The target is large ribosomal subunit protein uL22 from Bacteroidota.

Target sequence: MEAVAKLKDFPTSPRKARLVADLIRGKKVNQALGILTYQPQQAAPVIKKVLLSAIANWQNKNEDARIEDADLYVKTIMIDGGRMLKRLRPAPQGRAYRVRKRSQHITIVVDTLENQSA

Starting antibody Fv, with heavy and light chains each numbered sequentially: VH: EVQLVQSGAEVKKPGSSVKVSCKASGGPLRKFVISWVRQAPGQGLEWMGVINPAEDYINYAQKFQGRVTITADESTSTAYMELSSLRSEDTAVYYCARIDLDSLYFDYWGQGTLVTVSS VL: NFMLTQPHSVSESPGKTVTISCTRSSGSISSFPVQWYQQRPGSAPTTVIYEDTKRASGVPDRFSGSIDSSSNSASLTISGLKTEDEADYYCQSSDGGKEITVFGGGTKLTVL

The predicted pose of the binder on its target:
């Protein structure tokens, strides 16, 4: 019944991406798609692509169903990111620590409203 | 406070074009998503299209595709709707309205612009 | 595309309750959030209800919205009806796949 899509290794700040995620969590997918279309944050188009993938995965599991009749909603959206880690270098007189950004992961689960607990 | 102020009423002949303006205040236009909605006399509301200037996104209702052009000028904080090949049935009040970005309802409306198409 | 069908007019006495229906022609009413707008003569519309049941700022709690999946319809209910409620009321919804907006035909509320 539920369907999942993930995106690995996207280069947006997890804080900014989570703000967008919070706007759509629990929303009907049609509302969430509209919200994402109009949001100015750079993460919005990426999150929209992941949501569309989750919807497509749901359709593949439910070939006889129509999306417009299914009452799909965003059950789960998680932004899993690594911290920026400073790699400590042994440097007797320097401070040349390199900072490496970690990629973020987006997970979206969609499900029908009839499976939603009260 | 957000405010949408539209241009004044116009009288047009059939076959001509009209361009209605909608000046936004209370925030930068690039943060406004503007829909255009018309209402013929004694009739209901009819959605015409939407513009999101920040994303260069425009979408038109199928009925108006090919006749309507929606644009925005961020330097003047003004959105525009141009309707061409006017007919008498295009006589209506034309509204601009802002879409709330969190809930997608029309939270602010312009005062309306009456366009009369008469021969 | 889909249509939203409303009764052309409804009337009721002050103090009573009125319900205005909005039936969706295709696709589930529950899949697409419904808004309700009030329009007084000579004025631009204003929002009454958004996201099916939420009242816009400043809207009295005697206005409520609901969804009935079995009839594929939304409803606007106005209790404690006042003469100032006399207006046209429009439901509105969208088709997310086509990114379009549709209004119902409108309902004239007369308070007798």

Every structure and binding outcome here is a computational prediction, and none comes from an experiment.

What does heavy D102I/light P33N do to the starting design? Predicted binding is greatly improved, and this variant becomes the running best. In CDR-H3, heavy Asp102 only grazes the target, whereas isoleucine rests against target Leu23 and makes a backbone hydrogen bond to Gln31. In CDR-L1, light Pro33 lies against target Lys28 and Gln31, and asparagine hydrogen-bonds to both. Removing a charge beside a leucine and giving polar residues a partner could each help, but the mutations arrive together.

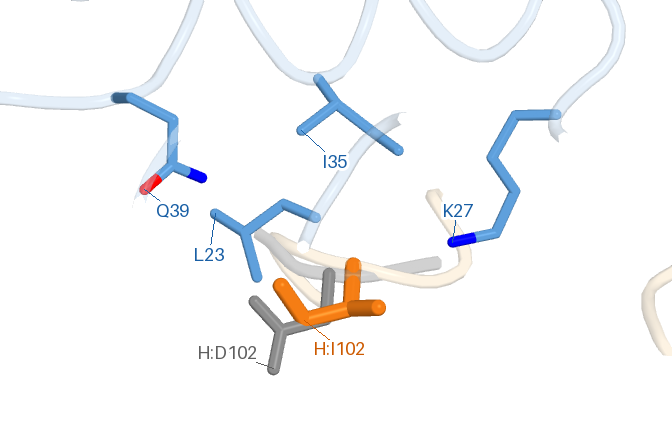
Heavy D102I, with the old side chain gray, the new one orange, and target Leu23, Lys27, Ile35 and Gln39 blue. These views use one predicted model apiece and draw its polar contacts as dashes; a bond that most other predictions lack is treated as absent in the text.

How does heavy E55R/L101K fare on that background? It scores above the running best and replaces it. Heavy Glu55 touches target Pro40, and the longer arginine also reaches Pro45. Heavy Lys101 keeps the leucine's backbone hydrogen bond to target Gln39 and adds contact with Tyr38. Nearby, heavy Asn52 gains a bond to the backbone of target Thr37. Broader coverage of this stretch may explain the gain.

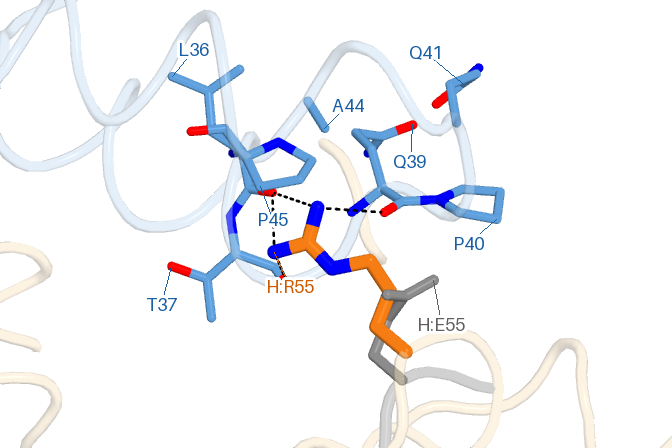
Heavy E55R near target Thr37, Gln39, Pro40 and Pro45.

What comes of the larger side chains in heavy A54L/light F32Y? Predicted binding is unchanged, so neither is kept. Heavy Leu54 meets target Pro40, as alanine does. Light Tyr32 preserves the phenylalanine's backbone bond to target Lys28 and its contact with Asn30, but not its contact with Glu68. The extra bulk finds no new partner.

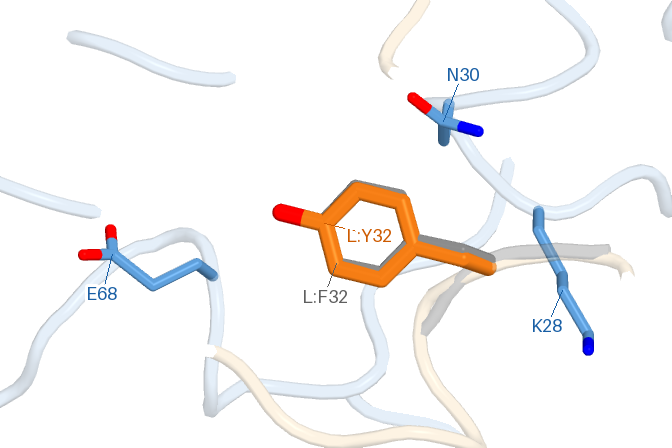
Light F32Y beside target Lys28, Asn30 and Glu68.

Does heavy N52F/I99L change the prediction? The pair scores about level with the running best, which stays. Heavy Phe52 gives up the asparagine's hydrogen bonds to the backbone of target Thr37 and Tyr38, and spreads across Tyr38, Gln39 and Pro40. Heavy residue 99 touches target Tyr38 either way, while heavy Lys101 loses its bond to target Gln39. Added packing may offset the lost bonds.

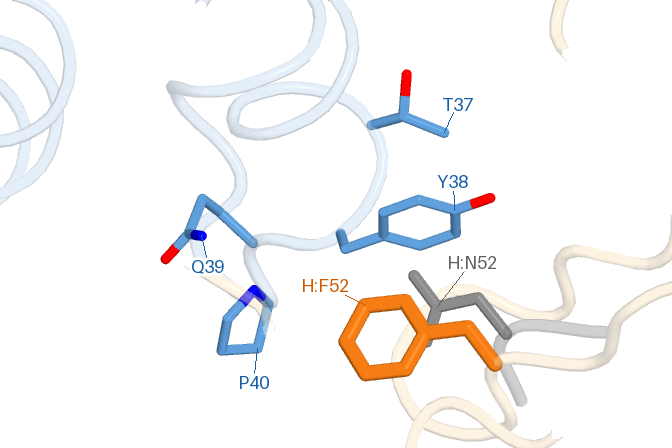
Heavy N52F with target Thr37, Tyr38, Gln39 and Pro40.

What happens when light G96Y/G97L replaces two glycines in CDR-L3? The change is predicted to strengthen binding, and both mutations join the running best. Light Tyr96 retains the backbone bond to target Asn30 and lays its ring against Asn30, Leu33, Gly34 and Tyr38. Light Leu97 reaches target Leu33 and Ile67, where glycine makes little contact. Light Lys98 also gains a salt bridge to target Glu68, while light Glu99 loses one to target Lys48. The likely benefit is covering a largely nonpolar helix surface, though this round cannot divide the credit.

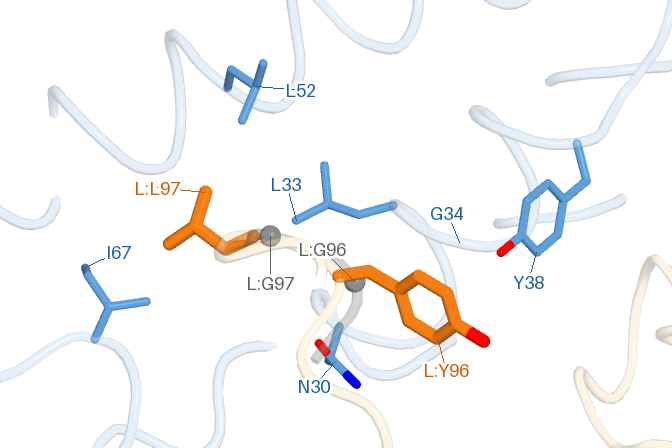
Light G96Y/G97L with target Asn30, Leu33, Gly34, Tyr38 and Ile67.

Where does light N33Q/L97T land? It is predicted to bind about as tightly as the running best and is set aside. Light Gln33 hydrogen-bonds to target Asn30 in place of Lys28 and Gln31, though it still touches Gln31. Light Thr97 gives up the leucine's close fit against target Leu33 and Ile67, and light Ser30 and Ser31 lose bonds to target Asp71. The contacts do not explain why these losses cost so little.

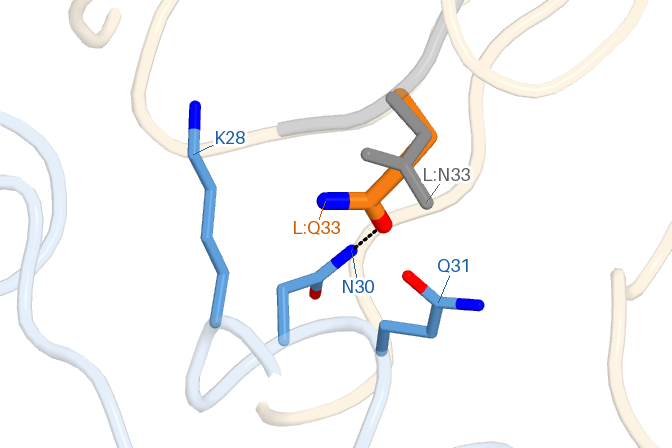
Light N33Q among target Lys28, Asn30 and Gln31.

How does heavy V33T/light S30Y compare? It scores about the same, leaving the running best in place. Threonine resembles valine in shape, and heavy residue 33 stays against target Tyr38. Light Tyr30 keeps the backbone bond to target Lys28 but exchanges the serine's hydrogen bond to Asp71 for packing against Asp71 and Leu113, apparently an even trade.

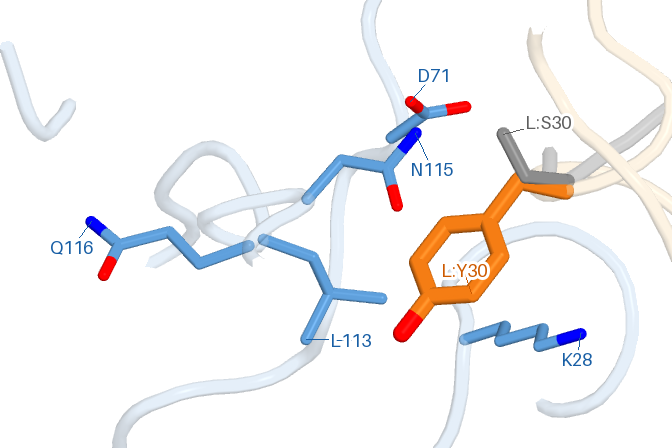
Light S30Y near target Lys28, Asp71 and Leu113.

What is the effect of heavy K31Y/N52L? Predicted binding holds steady, and the pair is not carried forward. Heavy Lys31 has no lasting contact, while tyrosine reaches target Pro40. Heavy Leu52 still touches target Tyr38, but its side chain cannot make the asparagine's hydrogen bonds. Heavy Arg55 shifts its bonding from the backbone of target Pro40 to that of Leu36, Thr37 and Gln39, which may compensate.

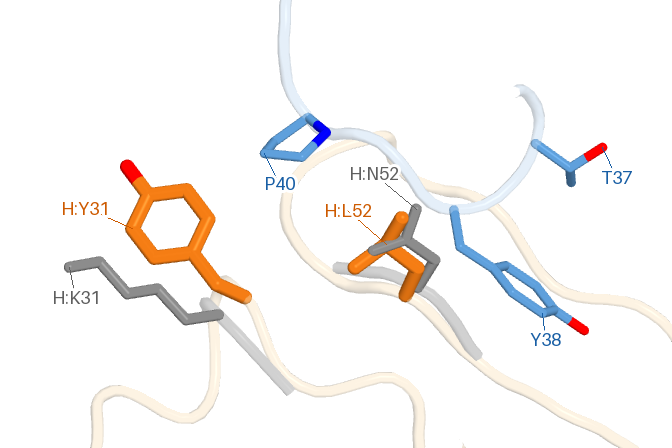
Heavy K31Y/N52L beside target Thr37, Tyr38 and Pro40.

Does heavy I102T/light K98R make a difference? Predicted binding is essentially unchanged, so the running best stands. Heavy Thr102 loses the isoleucine's packing against target Leu23 and Ile35 but keeps the backbone bond to Gln31. Light Arg98 preserves the salt bridge to target Glu68. This suggests that the first round's gain owes less to isoleucine's bulk than to that backbone bond, the removal of aspartate or the light-chain mutation.

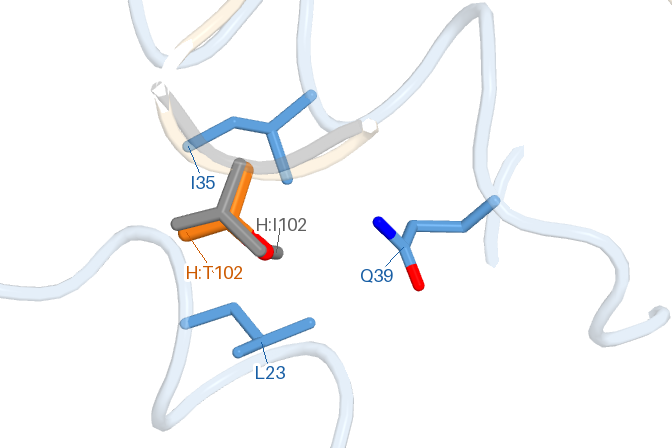
Heavy I102T with target Leu23, Ile35 and Gln39.

What do the prolines of heavy V33P/K101P bring? The variant scores on a par with the running best and is not adopted. Heavy Pro33 takes over the valine's contact with target Tyr38. Heavy Pro101 loses the lysine's contact with that ring but keeps the backbone bond to target Gln39, so a positive charge here appears dispensable.

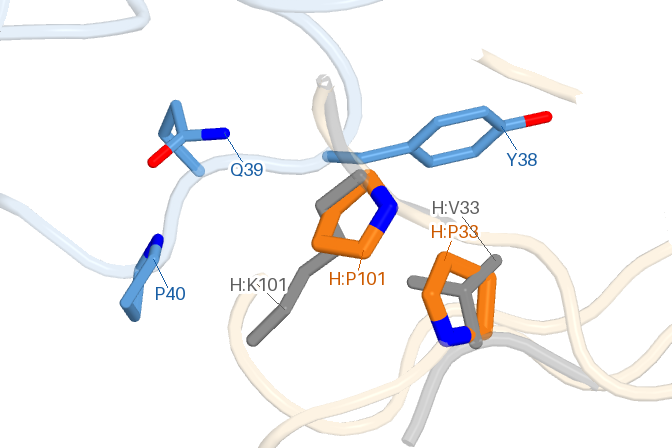
Heavy V33P/K101P near target Tyr38, Gln39 and Pro40.

How does the design respond to heavy A54T/light S28D? The mutations are predicted neither to strengthen nor to weaken binding, and both are dropped. Heavy Thr54 touches target Pro40 just as alanine does. Light Asp28 puts a negative charge close to target Asp69, yet retains the serine's backbone bonds to Glu68 and Asp69. Those bonds need no particular side chain, which may be why the like charge is tolerated.

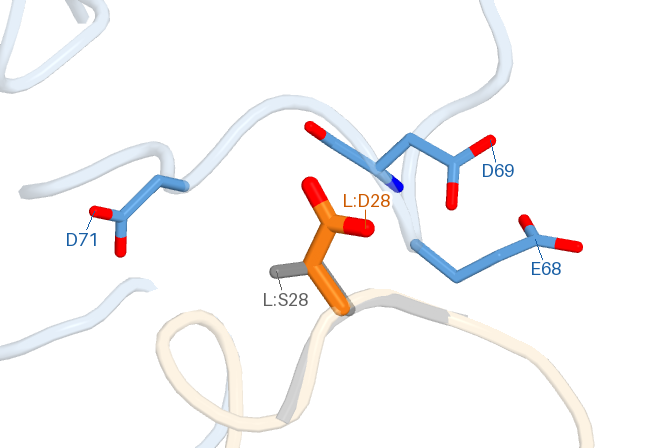
Light S28D beside target Glu68, Asp69 and Asp71.

What about heavy I99L/light S30T? Predicted binding stays where it is, as does the running best. Heavy Leu99 meets target Tyr38 as isoleucine does. Light Thr30 has a hydroxyl like serine and maintains the bonds to target Lys28 and Asp71. Heavy Leu104 loses contact with target Ile35 at no evident cost.

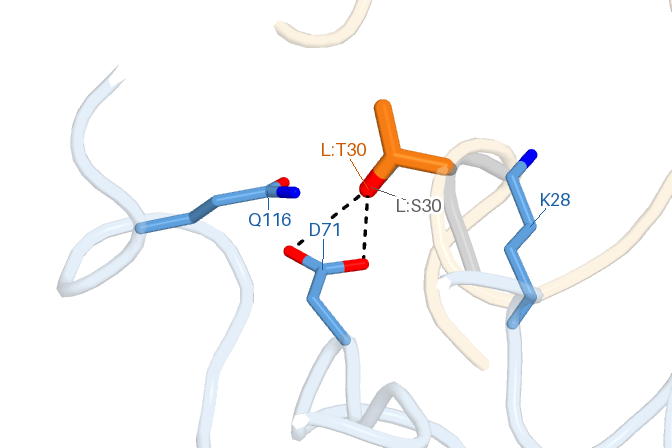
Light S30T with target Lys28, Asp71 and Gln116.

What follows from combining heavy N52L/K101P? This variant is predicted to bind much like the running best and does not replace it. Heavy Leu52 again forfeits the bonds to the backbone of target Thr37 and Tyr38, while heavy Arg55 picks up bonds to the backbone of target Leu36 and Thr37. Heavy Pro101 keeps both the bond to target Gln39 and, this time, the Tyr38 contact. The arginine may once more be standing in for the asparagine.

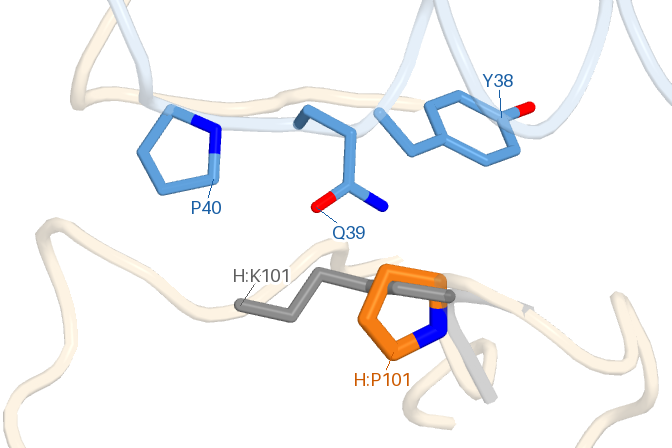
Heavy K101P beside target Tyr38, Gln39 and Pro40.

How does light S28K/Y96F perform? It scores about even with the running best, which is retained. Light Lys28 keeps the serine's backbone bonds and adds a salt bridge to target Asp71, with no net benefit for the pair. Light Phe96 reproduces the tyrosine's contacts with target Asn30, Leu33, Gly34 and Tyr38, suggesting that the hydroxyl contributes little.

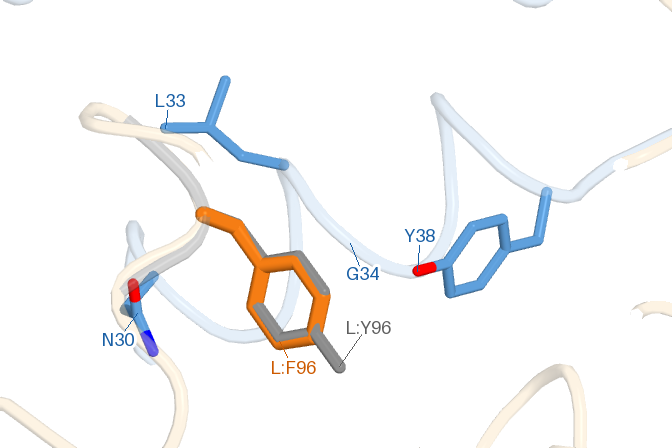
Light Y96F with target Asn30, Leu33, Gly34 and Tyr38.

The best design overall comes from the fifth round. It carries heavy E55R/L101K/D102I and light P33N/G96Y/G97L, and is predicted to bind far more tightly than the start.

Its sequence: VH: EVQLVQSGAEVKKPGSSVKVSCKASGGPLRKFVISWVRQAPGQGLEWMGVINPARDYINYAQKFQGRVTITADESTSTAYMELSSLRSEDTAVYYCARIDKISLYFDYWGQGTLVTVSS VL: NFMLTQPHSVSESPGKTVTISCTRSSGSISSFNVQWYQQRPGSAPTTVIYEDTKRASGVPDRFSGSIDSSSNSASLTISGLKTEDEADYYCQSSDYLKEITVFGGGTKLTVL

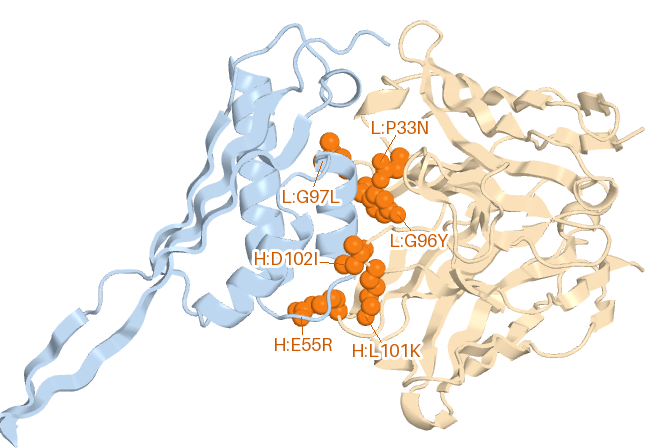
The whole final complex, with the target pale blue, the binder pale orange and the side chains that differ from the start as orange spheres.

The predictions favor a binder that covers the target from Asn30 to Pro40 and surrounds Tyr38 with nonpolar surface. Heavy Val33, Val50, Tyr57, Ile99 and Leu104 supply much of it, together with a ring at light 96, where tyrosine and phenylalanine both serve. Around this core, the favored designs have arginine at heavy 55, an uncharged residue at heavy 102 and an amide at light 33, although each preference is inferred from paired mutations.

At the polar edge, light Asp52 pairs with target Lys28, and lysine or arginine at light 98 pairs with target Glu68. Backbone hydrogen bonds link heavy 101 and 102 to target Gln39 and Gln31, and light 28 and 30 to target Glu68 and Lys28. They survive varied side chains at those positions, so loop placement probably matters more there than residue size.

The combinations to avoid are those that score below their replacements: heavy Asp102 with light Pro33, heavy Glu55 with Leu101, and glycines at both light 96 and 97. Extra bulk at heavy 31, 52 or 54 or light 30 or 32 brings no predicted gain in the pairs tried, and neither does an added salt bridge from light 28.